User: What chemical problem does this site on NrdH, a bacterial glutaredoxin-like protein, pose for a nanobody?

The target: MTAINIKSARVVIYTTLRCPHCQHLKRWLKRNKVPFLDFNVGKPGKMQKQFFEIGGQTVPLIVIGSNKFVGFNPNQLKKVLQREGLL

The starting nanobody: EVQLVESGGGLVQPGGSLRLSCAASGRTSSIIDMGWFRQAPGQEREFVALIIISTGRTDYSDSAKGRFTISRDNAKNTVYLQMNSLKPEDTGVYFCAALVSGPFNRFYWGQGTQVTVSS

Advisor: It mixes greasy and polar surface. A binder has to cover hydrophobic target residues such as V41, P44, F51 and F52 while replacing the water around T16, H21, Q57 and exposed loop backbone. Every structure and outcome here is a computer prediction, not a measurement. Numbering is sequential along each chain, with no antibody scheme.

User: In the binder's CDR3, R106 hydrogen-bonds to the target's Q57. What does R106Y do?

Advisor: The predicted effect is strongly negative, and the mutant has no reliable pose. A rigid ring probably cannot reach Q57 as the flexible arginine does.

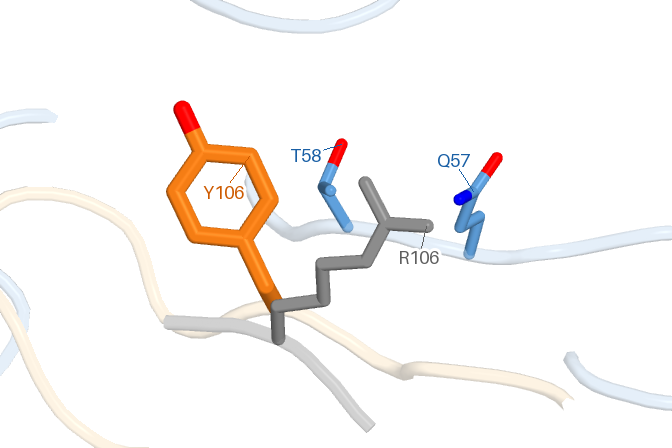
R106Y beside target Q57 and T58, with the old side chain gray, the new one orange and target residues blue. Throughout, dashed lines are the polar contacts of just the one model drawn; some don't hold up in repeat predictions, and the text doesn't count them.

User: Binder F107, also in CDR3, packs against target V41, F51 and F52 and pairs its backbone with Q57. How does F107T fare?

Advisor: It has a large negative predicted effect, with no dependable placement. Threonine is likely too small and polar for that hydrophobic patch.

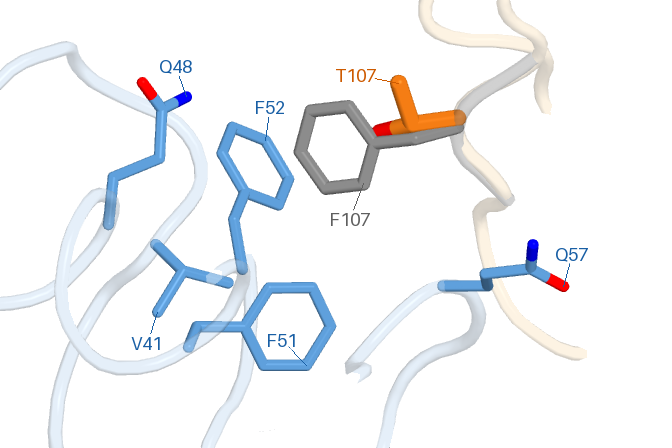
F107T laid onto the parent's pose, near target V41, F51, F52 and Q57.

User: And F107Y, which keeps a ring for the same patch?

Advisor: Sharply negative in the prediction, again without a trustworthy pose. The added hydroxyl may lack room or a hydrogen-bond partner there.

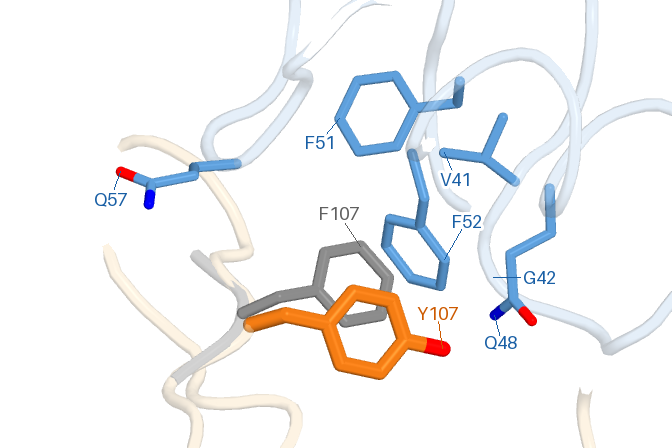
F107Y laid onto the parent's pose, near target V41, G42, F51 and F52.

User: What about R106Q, at the residue bonding to target Q57?

Advisor: The predicted effect is negative. Glutamine rests against Q57 but loses the hydrogen bond, which suggests that arginine's reach or charged tip matters.

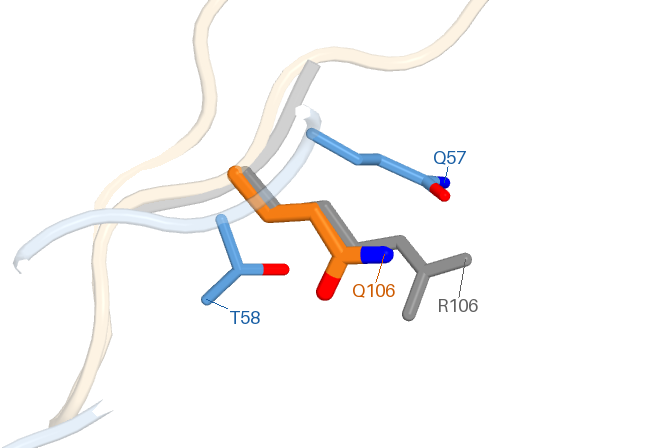
R106Q with target Q57 and T58.

User: CDR3's F104 lies against target H21, T58 and G71. What happens with F104Q?

Advisor: The predicted effect is large and positive, so this mutant becomes the parent sequence. Glutamine keeps H21 and T58 and gives up G71, while binder P103 now packs on H21 and makes a backbone-to-backbone hydrogen bond with it. A slimmer, polar side chain may suit these polar neighbors and let the loop settle.

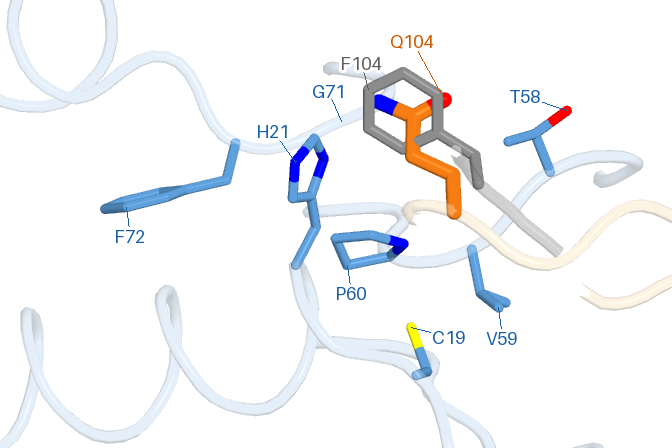
F104Q among target H21, T58, P60 and G71.

User: In this parent, R106 both bonds to and packs against target Q57. How does R106Y do here?

Advisor: Its predicted effect is still heavily negative, with no credible pose. The change at 104 apparently does nothing to accommodate tyrosine.

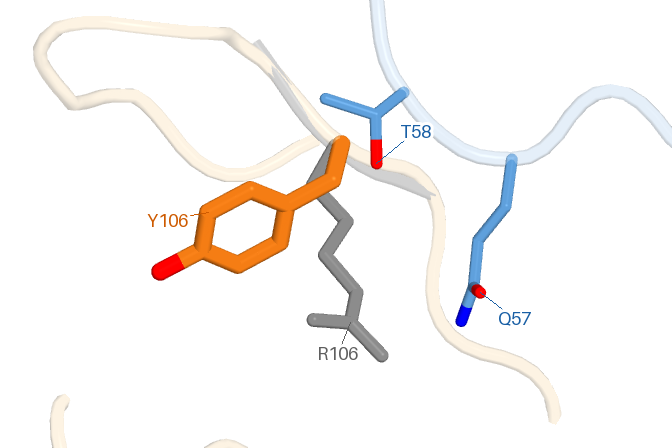
R106Y in the Q104 background, with target Q57 and T58.

User: And R106N, a short amide at that Q57 contact?

Advisor: Strongly negative, as predicted effects go. Asparagine bonds to and packs on target T58 instead. It is probably too short for Q57, and the new partner does not compensate.

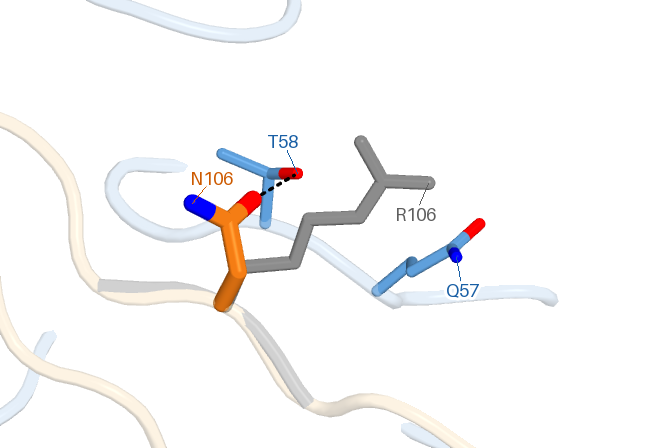
R106N next to target Q57 and T58.

User: What does F107G do to the residue covering target V41, F51 and F52?

Advisor: A large negative effect is predicted, and no pose is convincing. Glycine would leave the patch bare and may loosen the backbone that pairs with Q57.

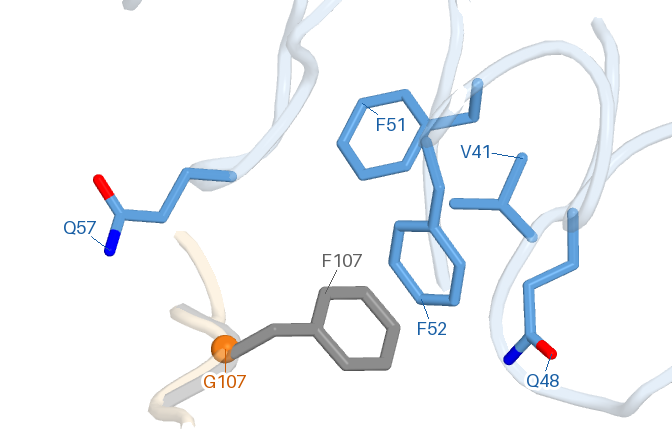
F107G laid onto the parent's pose, facing target V41, F51, F52 and Q57.

User: CDR3's N105 hydrogen-bonds to target T16 and the backbone of L17 and R18, packs on C19, and pairs its backbone with V59. What about N105F?

Advisor: The prediction is a steep negative effect, with no reliable complex. Phenylalanine's side chain cannot make those hydrogen bonds and likely crowds this polar nook.

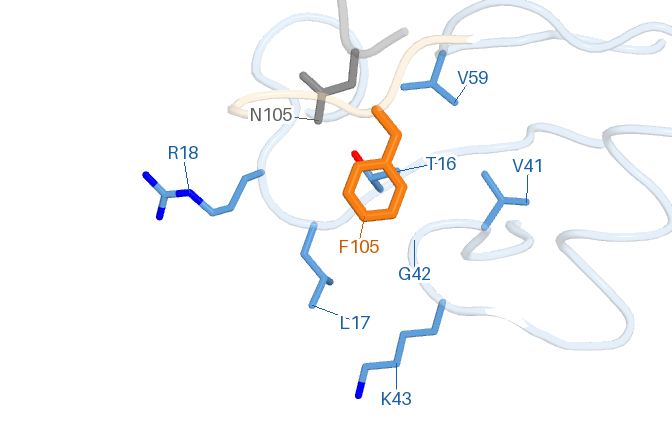
N105F near target T16, L17, R18 and V59.

User: L99, in the binder's CDR3, only grazes target G42. How does L99A turn out?

Advisor: The predicted effect is very negative. The nanobody adopts a different pose, with alanine brushing target Q48 and F52. So light an original contact hardly explains this; leucine may support the shape of CDR3.

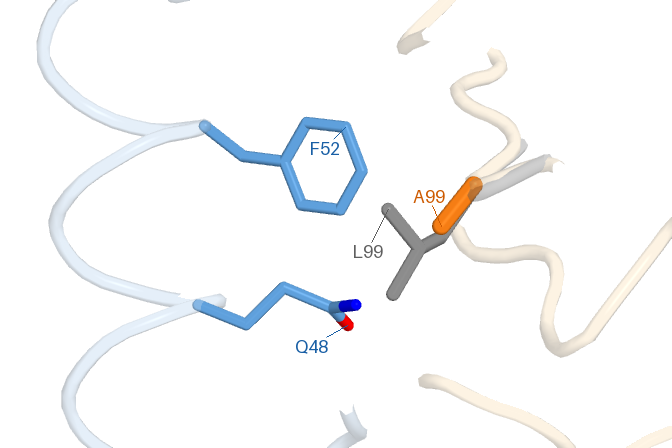
L99A with target Q48 and F52, the old binder laid onto the new pose.

User: What of F107S, at the position facing target V41, F51 and F52?

Advisor: It brings a large negative predicted effect and no secure placement. Like threonine, serine presumably offers too little nonpolar surface.

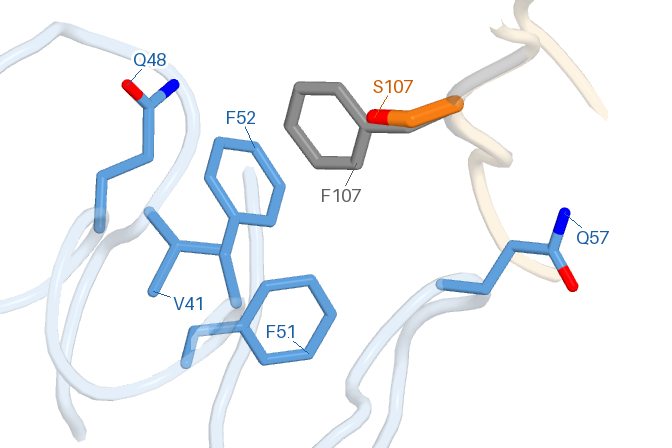
F107S laid onto the parent's pose, by target V41, F51, F52 and Q57.

User: L99I swaps the leucine grazing target G42 for its isomer. What follows?

Advisor: The predicted effect is deeply negative, and the pose cannot be trusted. Together with alanine, this suggests that leucine's particular shape matters, since isoleucine is just as greasy but branches closer to the backbone.

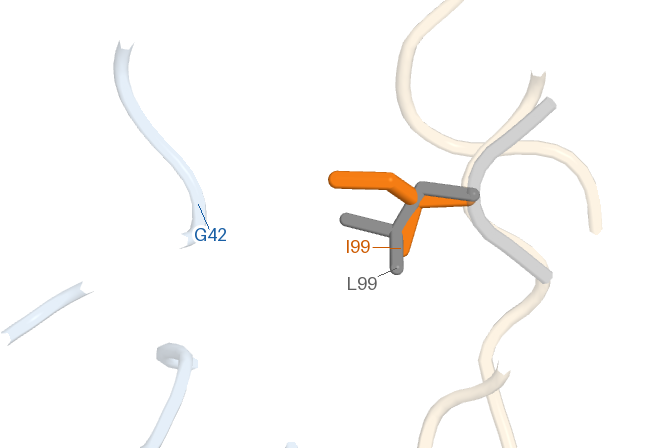
L99I beside target G42.

User: And N105D, at the residue bonding to target T16 and the L17 and R18 backbone?

Advisor: Here the predicted effect is positive, and D105 joins Q104 in the parent sequence. Aspartate keeps the T16 bond, C19 packing and V59 backbone pairing, and adds packing on T16, but loses the bonds to L17 and R18. That trade does not clearly explain the gain; a compact, negative group may simply suit this loop.

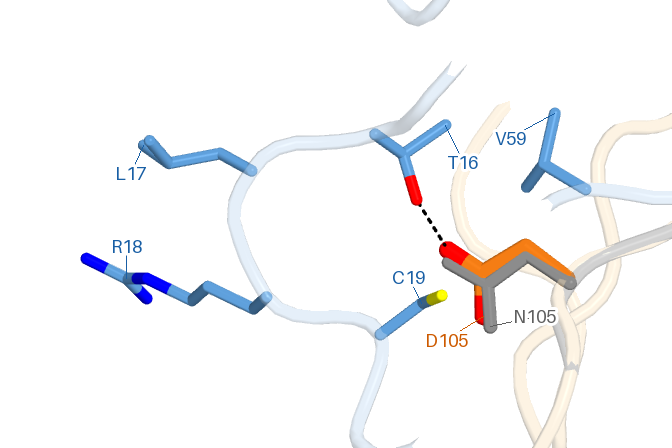
N105D with target T16, L17, R18, C19 and V59.

User: F107L puts an aliphatic side chain where the ring meets target V41, F51 and F52. What is the result?

Advisor: Another strongly negative predicted effect, without a believable pose. Hydrophobicity alone seems insufficient: the patch probably needs a flat, unsubstituted ring.

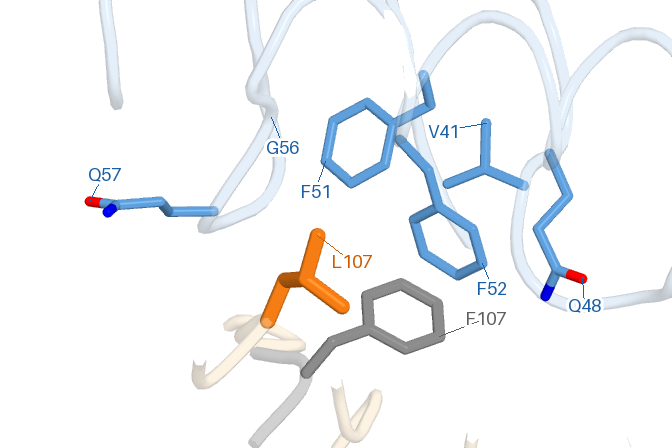
F107L laid onto the parent's pose, near target V41, F51, F52 and Q57.

User: Binder D105 bonds to target T16, packs on T16 and C19, and pairs with V59. How does D105Q compare?

Advisor: Its predicted effect is negative. Glutamine keeps the T16 bond and the C19 and V59 contacts, and bonds to R18's backbone, but no longer packs on T16. Extra length or lost charge may be responsible. As with asparagine, bonding to that backbone does not bring a better outcome than aspartate.

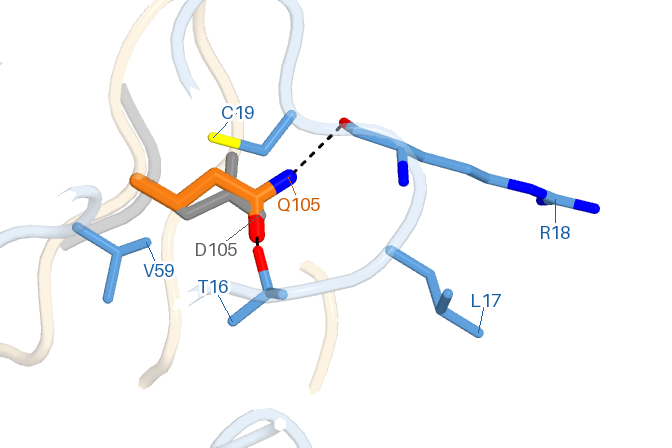
D105Q with target T16, R18, C19 and V59.

User: In the binder's CDR1, D33 makes only faint contact with target G42. What does D33N do?

Advisor: A positive effect is predicted, and the substitution enters the parent sequence. Asparagine hydrogen-bonds to G42's backbone. Its amide can donate to a carbonyl, which a charged aspartate cannot, and that is the likely benefit.

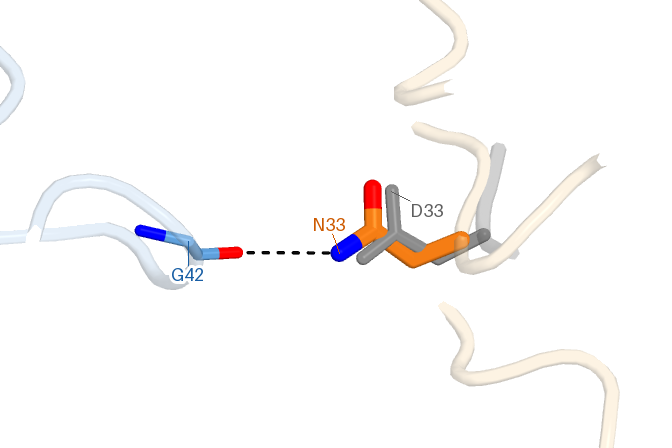
D33N beside target G42.

User: Which design comes out best overall?

Advisor: The one carrying D33N/F104Q/N105D. Its modelled interface is confident, and the predicted effect relative to the start is large and positive.

Its sequence: EVQLVESGGGLVQPGGSLRLSCAASGRTSSIINMGWFRQAPGQEREFVALIIISTGRTDYSDSAKGRFTISRDNAKNTVYLQMNSLKPEDTGVYFCAALVSGPQDRFYWGQGTQVTVSS

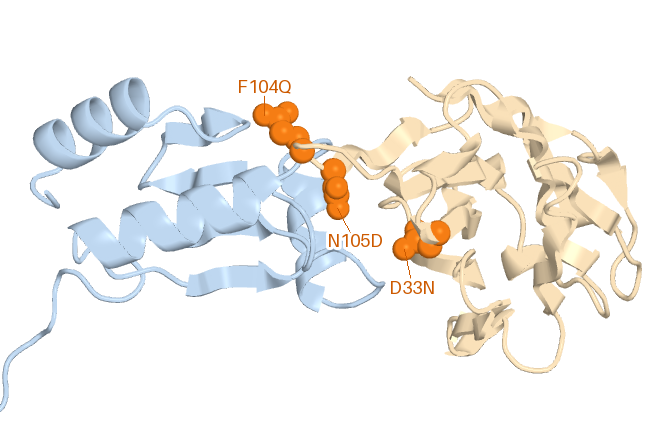
The whole final complex, with the target pale blue, the binder pale orange and the substituted side chains as orange spheres.

User: So what does this target want from a binder?

Advisor: The predictions favor an interface carried mainly by CDR3. They favor phenylalanine at binder 107 against target V41, F51 and F52, and arginine at 106 reaching Q57. At 105 they prefer a short polar group, best of all aspartate, toward T16 and C19. At 104, glutamine is preferred over phenylalanine beside H21 and T58. Leucine at 99 and a hydrogen-bond donor at 33 suit the G42 region.

The modelled backbone bonds from binder 103, 105 and 107 to target H21, V59 and Q57 look worth preserving. Framework F37 and W109 cover target F52, and F47 and CDR2's L50 cover P44, though these positions are untested, as is binder E44, which sits near the like-charged target E53.

The predictions disfavor shrinking or hydroxylating the ring at 107, a ring or shorter amide at 106, and longer or bulkier side chains at 105. They also disfavor trimming or reshaping L99, however slight its contact looks.